The target is the bacterial regulatory protein Spx: MKVLFIEYPKCSTCQKAKKHLLSLGVEVEARHIVEDTPSVEELTAWWKRSGLPLKKFFNTSGNLYKELHMKERLPLMSEEEQLKLLSEHGMLIKRPLLVTEQVVLVGFKEENYTNLCSQS

The starting binder is an antibody Fv: VH: EVQLVQSGAEVKKPGASVKVSCKASGYTFIFYVMHWVRQAPGQGLEWIGGILLIAGKIIYRRKFQGRVTMTADTSTSTVYMELSSLRSEDTAVYYCARAKGFDLAYWGQGTLVTVSS VL: DVQVTQSPSSLSASVGDRVTITCRSSQSLYLSDGFDALSWYLHKPGKAPQLLIYEADTRASGVPDRFSGSGSGTDFTLTISSLQPEDFATYYCMQLGNLIATFGQGTKVEIK

The predicted pose of the binder on its target:
Amino acid sequence: MKVLFIEYPKCSTCQKAKKHLLSLGVEVEARHIVEDTPSVEELTAWWKRSGLPLKKFFNTSGNLYKELHMKERLPLMSEEEQLKLLSEHGMLIKRPLLVTEQVVLVGFKEENYTNLCSQS
Amino acid sequence: EVQLVQSGAEVKKPGASVKVSCKASGYTFIFYVMHWVRQAPGQGLEWIGGILLIAGKIIYRRKFQGRVTMTADTSTSTVYMELSSLRSEDTAVYYCARAKGFDLAYWGQGTLVTVSS
Amino acid sequence: DVQVTQSPSSLSASVGDRVTITCRSSQSLYLSDGFDALSWYLHKPGKAPQLLIYEADTRASGVPDRFSGSGSGTDFTLTISSLQPEDFATYYCMQLGNLIATFGQGTKVEIK
Repeated sequence: MKVLFIEYPKCSTCQKAKKHLLSLGVEVEARHIVEDTPSVEELTAWWKRSGLPLKKFFNTSGNLYKELHMKERLPLMSEEEQLKLLSEHGMLIKRPLLVTEQVVLVGFKEENYTNLCSQS
Repeated sequence: EVQLVQSGAEVKKPGASVKVSCKASGYTFIFYVMHWVRQAPGQGLEWIGGILLIAGKIIYRRKFQGRVTMTADTSTSTVYMELSSLRSEDTAVYYCARAKGFDLAYWGQGTLVTVSS
Repeated sequence: DVQVTQSPSSLSASVGDRVTITCRSSQSLYLSDGFDALSWYLHKPGKAPQLLIYEADTRASGVPDRFSGSGSGTDFTLTISSLQPEDFATYYCMQLGNLIATFGQGTKVEIK
């Protein structure tokens, strides 16, 4: 099983998630969230595949989220505007993202990674 | 495309006031901080203040407190900076600049203000 | 108040030289997000300042590969790997947060 792993390498949560993925024997393709930020098209497809509200793709605890005053902005933005903003700011995107052909996981929960990777 | 277009050059006498405008386009005006920055001849870049309309926040550098006023007109997407009690050392190029995140990614073309007796 | 200090104030260099400019902050600029809130600007007479580097080490769109940023916490460096004729300018570091911006005093890069 090969998965796409969208990470910020300096982030401790991303490091824990990557270590866990490798321990499950999964082939990991890593992609840097800032140096190779997901496009609007990618984020749209991953959002739909995730089944989550678009807000879950935002790094709401982050300093960039606060600096951009996103709490005040989000209620006034269309989904198209939100996707465009995420594609412009890699640090605004909730990380890590685990992307497969069928499933997209947002953030890291060890049990969700284990369950996804053991279902083959 | 984000564009910031400033008003033209001004010549003023000491003690007068000047009001410089910055018309913004290409983004949702109230969502982003607009900053004012100046450069006097032979000097570095100096921050004056910033305004964020969605949060109703205005902050001035302490040095300019009491002499500077920033206002905005949302109907024209225009920010204004007014500097009063002008001195010769206020001669500078004045820039508006829009924050993108923790950076100033977009700049107006600059407005030369000359204060001479 | 956050203060940022650049070194050197000026330097003379030839086309092709490697140039380094440092910026020191009075407080750590590292954010729990995993990046530093420091940016670098190029400024030429008669032109608006131009963003070169944001988040300490990320090149802005359209900025040539010869420009790179590094450092974390309180100490930062802008490097120009091979100076070009158009790179003779004044360079500034800047910290921005909570609507407050602080520029370094500038480093003028002059032709030798």

Binder residues carry H: for the heavy chain or L: for the light chain, numbered sequentially along each, while target residues have no prefix. At the outset, the heavy chain covers the target from N63 to M77, and the light chain meets Y8, G62 to L64, E67, M91 and R95. All structures and effects on binding described here come from computation, not experiment. Each variant is compared with the working design, the best so far.

The first variant combines H:Y32->W and H:F102->I. The tyrosine lies against R73 and hydrogen-bonds to it, while the phenylalanine covers N63, L64 and E67. The pair is predicted to bind far worse. No reliable pose emerges, so a poor fit of either new shape is only a guess.

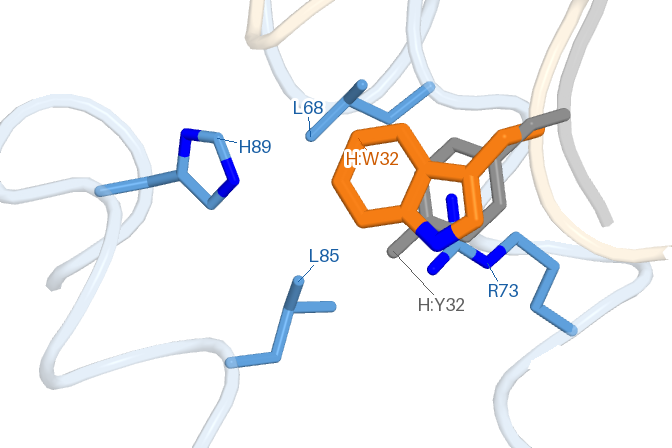
H:Y32->W, with the old side chain gray, the new one orange, and target residues L68, R73, L85 and H89 blue. Throughout, dashed lines are the polar contacts of just the one model drawn; the discussion ignores those that don't recur across predictions.

Next come H:F31->M and H:G101->L. The ring rests on R73, L76 and M77, and the glycine only grazes L64, E67 and L68. The modelled interaction gets much weaker. Without a dependable structure, neither substitution can be singled out.

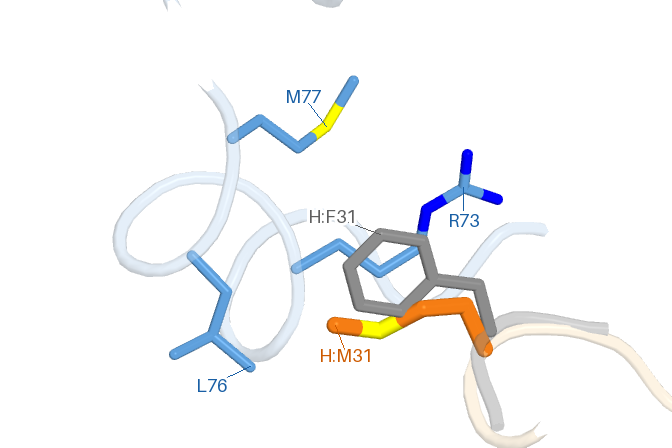
H:F31->M beside R73, L76 and M77.

H:M34->I changes a residue with no lasting target contact, and L:G97->L one that just brushes E67. This variant underperforms in silico. Its placement is uncertain, and the old contacts do not explain the loss.

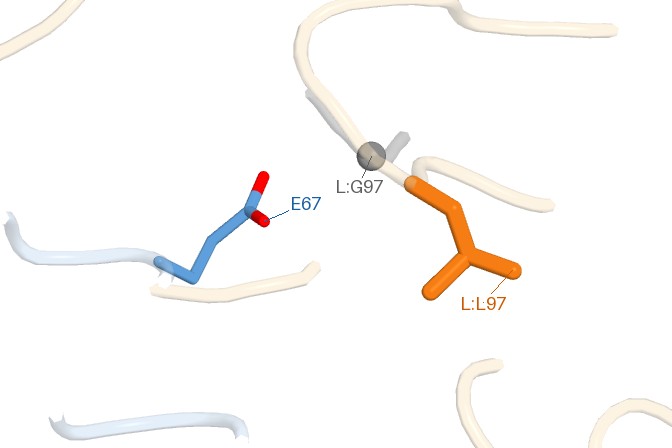
L:G97->L near E67.

H:F31->Y adds a hydroxyl to the ring on R73, L76 and M77, while H:L52->G removes a side chain touching H69. Together they are predicted to weaken binding greatly. The pose is unresolved, though glycine could both remove packing and loosen CDR-H2.

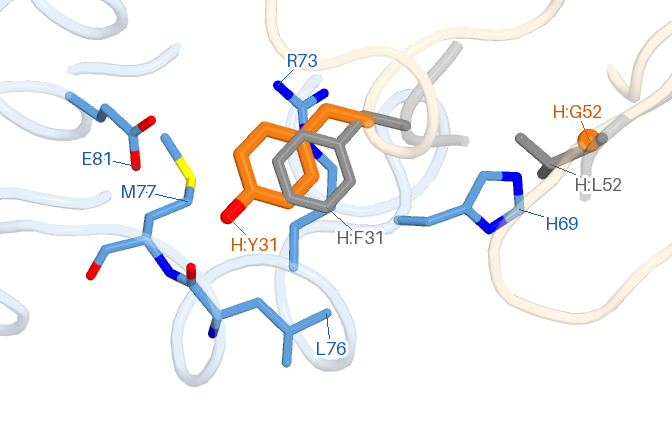
H:F31->Y and H:L52->G with H69, R73, L76 and M77.

In CDR-L1, L:L31->I alters a contact with N63, and L:G34->V replaces a glycine whose backbone hydrogen-bonds to Y8. Predicted binding is far worse, with no trustworthy pose. Both new residues branch close to the backbone, which may not suit this loop.

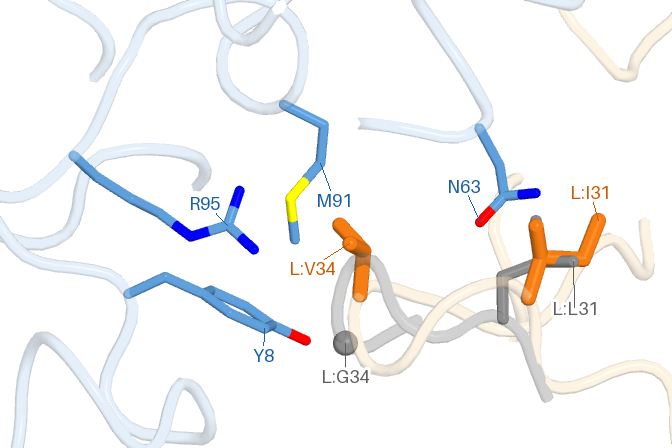
L:G34->V and L:L31->I among Y8, N63, M91 and R95.

H:Y32->L replaces the tyrosine bonded to R73, and H:G101->L enlarges the glycine skimming L64, E67 and L68. This variant is predicted to bind better. H:L101 now sits against L64 and M91, whereas H:L32 makes no steady contact. The pose shifts: H:Y27 reaches E88 and H89, H:F31 leaves R73 and L76, and H:L52 leaves H69. Leucine plausibly suits its two nonpolar partners, but it also appeared in the losing pair with H:F31->M, so it guarantees nothing. Both substitutions enter the working design.

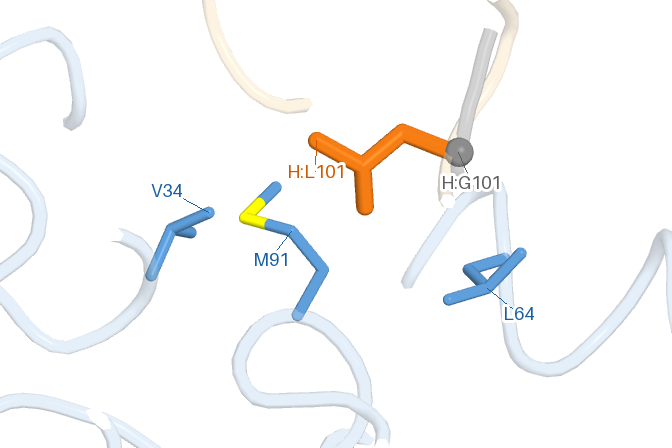
H:G101->L with V34, L64 and M91.

L:D33->I is paired with L:Y54->I. In the current pose, the aspartate touches G62, N63 and M91, hydrogen-bonds to N63 and forms a salt bridge with R95. The framework tyrosine scarcely reaches E35. The modelled interaction weakens sharply, leaving no clear pose. Isoleucine cannot supply the aspartate's charge or side-chain hydrogen bonds, a likely cost.

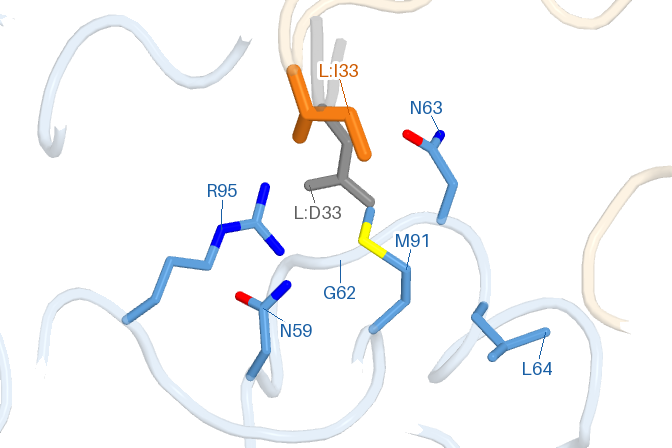
L:D33->I among G62, N63, M91 and R95.

H:L32->Y returns tyrosine to a position now lacking steady contact, and H:A55->K lengthens a residue nestled against H69. The variant is predicted to bind much worse and cannot be placed reliably. A long, charged lysine may be hard to accommodate where alanine fits.

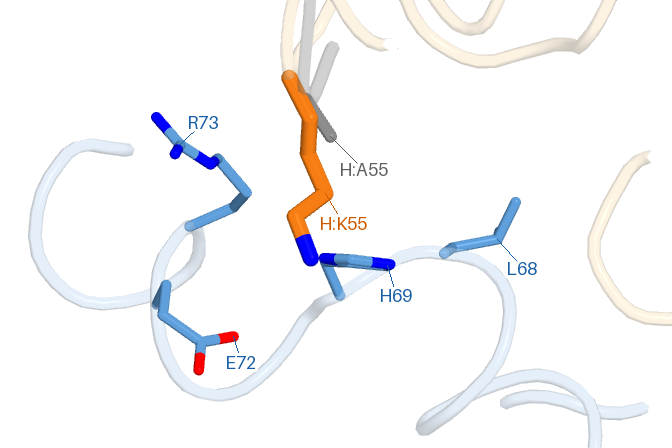
H:A55->K near L68, H69, E72 and R73.

L:F35->P removes a ring lying on Y8 and M91, and L:D57->G removes the acid paired with K10. This combination underperforms badly in silico. There is no firm structure to inspect, but lost packing, lost charge pairing or distorted loops could each contribute.

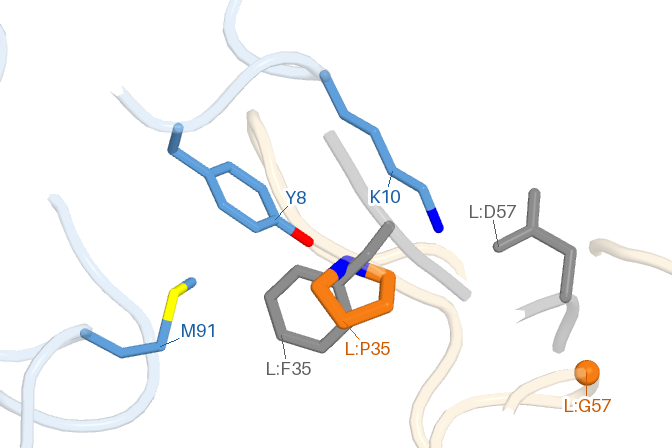
L:F35->P and L:D57->G with Y8, K10 and M91.

L:D33->W replaces the partner of N63 and R95, while L:E55->D shortens an acid that bonds to Y8 and K10. Binding is predicted to weaken greatly, and the pose is unsettled. Tryptophan cannot form the salt bridge, and the shorter acid may fall short of its partners.

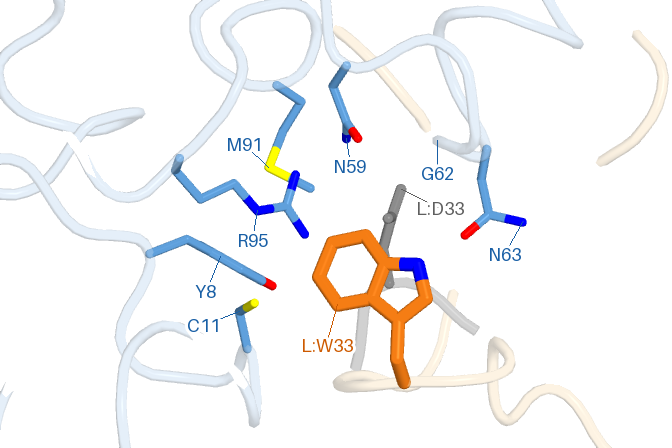
L:D33->W beside Y8, N63, M91 and R95.

H:F102->I, at the ring now on N63 and E67, comes with L:D33->L, at the aspartate engaging N63 and R95. The modelled interaction is far weaker, without a credible pose. Every hydrophobic replacement of L:D33 has accompanied a large loss, suggesting a need for its polar chemistry, although none is tested alone.

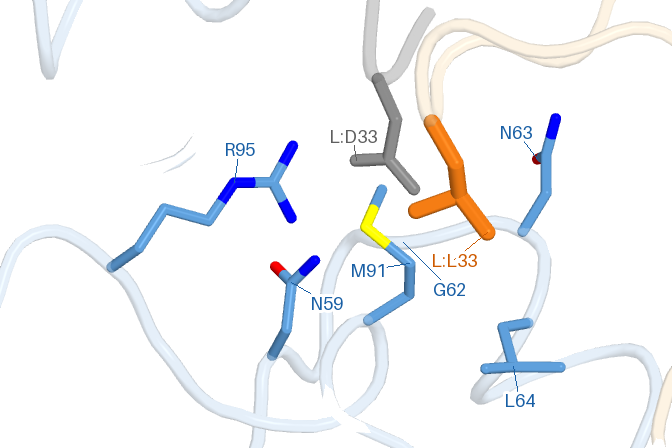
L:D33->L among G62, N63, M91 and R95.

H:I54->Q and L:F35->E make two nonpolar residues polar. The isoleucine touches R73 and M77, and the phenylalanine Y8 and M91. The variant is predicted to bind worse. Yet H:Q54 hydrogen-bonds to R73, and L:E35 keeps both neighbours while adding a salt bridge to R95. Position H:54 loses M77, and several other contacts rearrange. The new polar bonds may not repay the loss of nonpolar packing and the cost of shedding water.

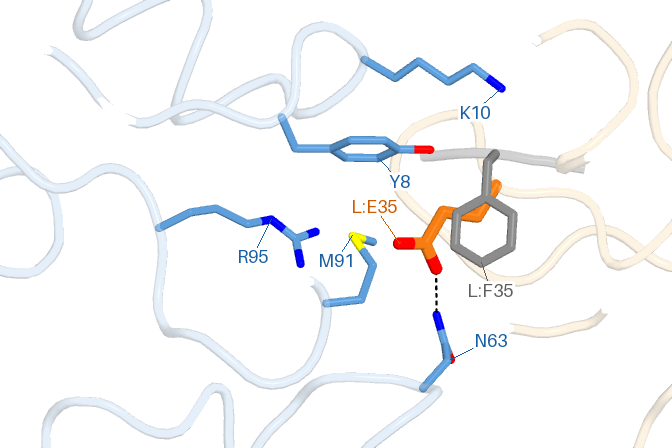
L:F35->E with Y8, M91 and R95.

H:Y27->E replaces a ring that contacts E88 and hydrogen-bonds to H89, and L:D57->F replaces an acidic partner of K10. The pair falls far behind in silico, with no dependable geometry. Repulsion from E88 and the missing salt bridge are both plausible causes.

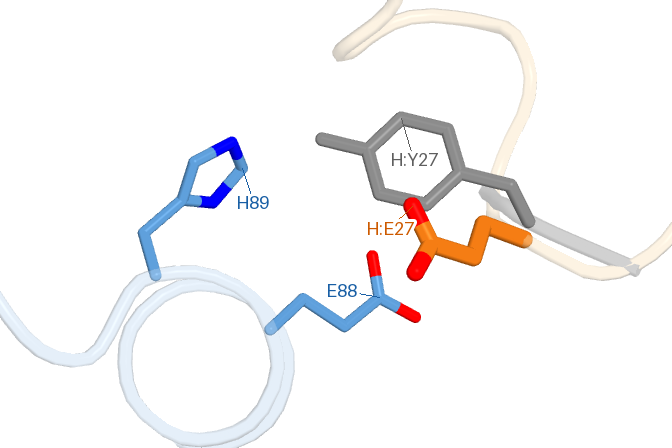
H:Y27->E beside E88 and H89.

H:A55->K and H:K57->L change two CDR-H2 residues that lean on H69. Predicted binding drops steeply, and no convincing pose is found. This second loss involving H:K55 casts suspicion on that lysine.

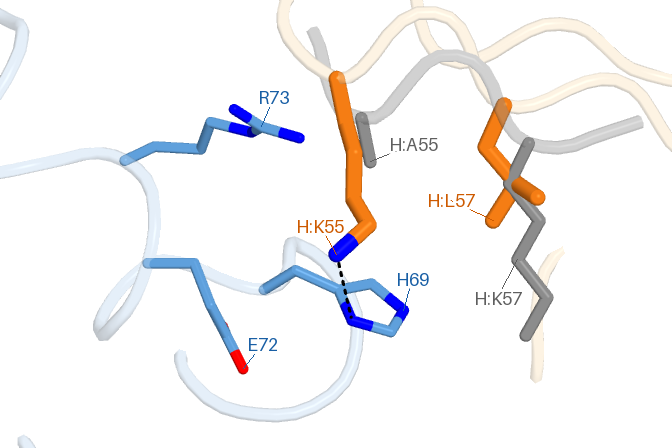
H:A55->K and H:K57->L near H69, E72 and R73.

Another variant joins H:L32->Y, at the leucine without steady contact, to H:K57->L, at the lysine on H69. It outperforms the working design in silico. H:Y32 now hydrogen-bonds to the side chain and backbone of E88 and rests against E88 and H89, largely taking over from H:Y27. H:L57 retains the H69 contact, H:F31 gains contact with E88 and a backbone bond to H89, and L:L99 settles against E67. Tyrosine probably suits this patch by offering both a ring and a hydroxyl, though neither substitution is isolated. Each lost when paired with H:A55->K, further implicating that lysine. Both are carried forward.

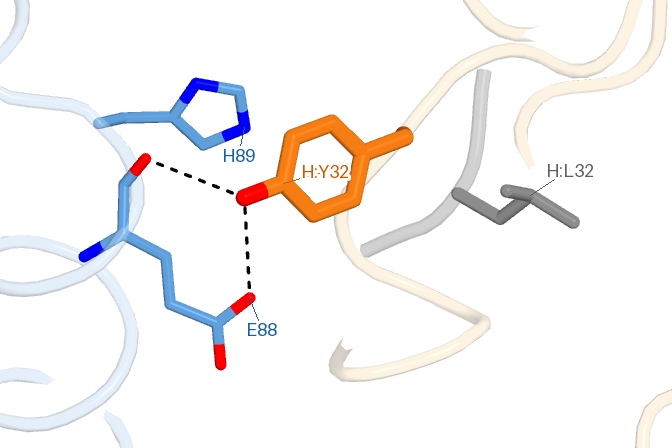
H:L32->Y beside E88 and H89.

H:Y27->M changes a residue now only grazing E88, and L:D57->S changes the aspartate paired with K10. The modelled interaction becomes much weaker, and its geometry is uncertain. Serine, like glycine and phenylalanine before it, cannot keep the salt bridge, which may explain all three losses.

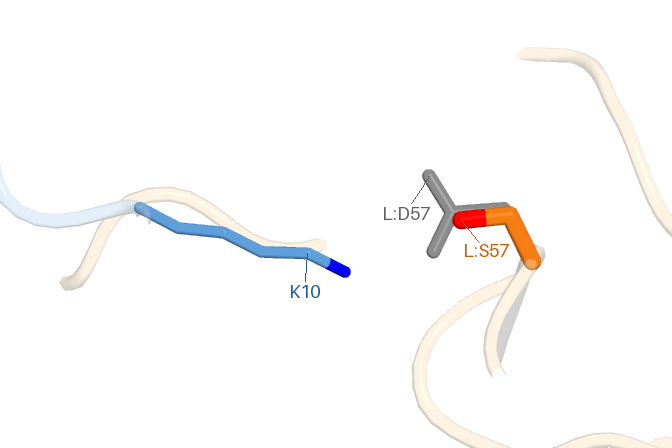
L:D57->S near K10.

The best design overall differs from the start by H:K57->L and H:G101->L, with H:Y32 restored, and is predicted to bind far better than the starting Fv: VH: EVQLVQSGAEVKKPGASVKVSCKASGYTFIFYVMHWVRQAPGQGLEWIGGILLIAGLIIYRRKFQGRVTMTADTSTSTVYMELSSLRSEDTAVYYCARAKLFDLAYWGQGTLVTVSS VL: DVQVTQSPSSLSASVGDRVTITCRSSQSLYLSDGFDALSWYLHKPGKAPQLLIYEADTRASGVPDRFSGSGSGTDFTLTISSLQPEDFATYYCMQLGNLIATFGQGTKVEIK

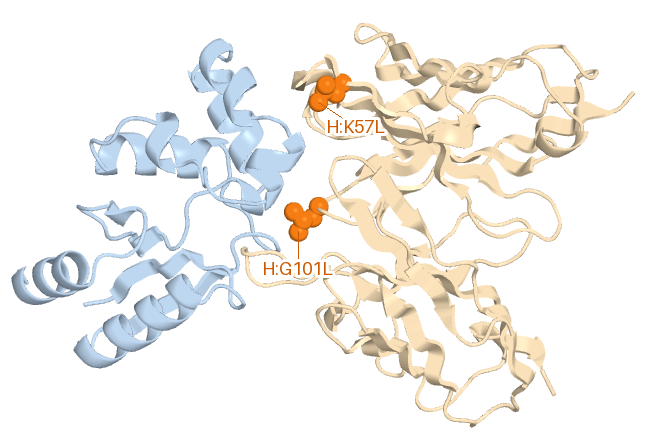
The final complex, with the target pale blue, the binder pale orange and the side chains that differ from the start as orange spheres.

Against Spx, the predictions favor acids facing the target's basic residues: L:D33 at R95, and L:E55 and L:D57 at K10. They favor nonpolar side chains around M91, with H:L101 also reaching L64 and L:F35 reaching Y8, while H:F102 covers N63, L64 and E67. Aromatic H:F31 and H:Y32 suit the E88 and H89 patch, and small H:A55 with H:L57 suits H69. Since substitutions come in pairs, these individual preferences remain inferences. The predictions argue against removing the light-chain acids, placing lysine at H:55, putting branched residues at L:31 and L:34 together, or trading nonpolar packing for extra polar bonds.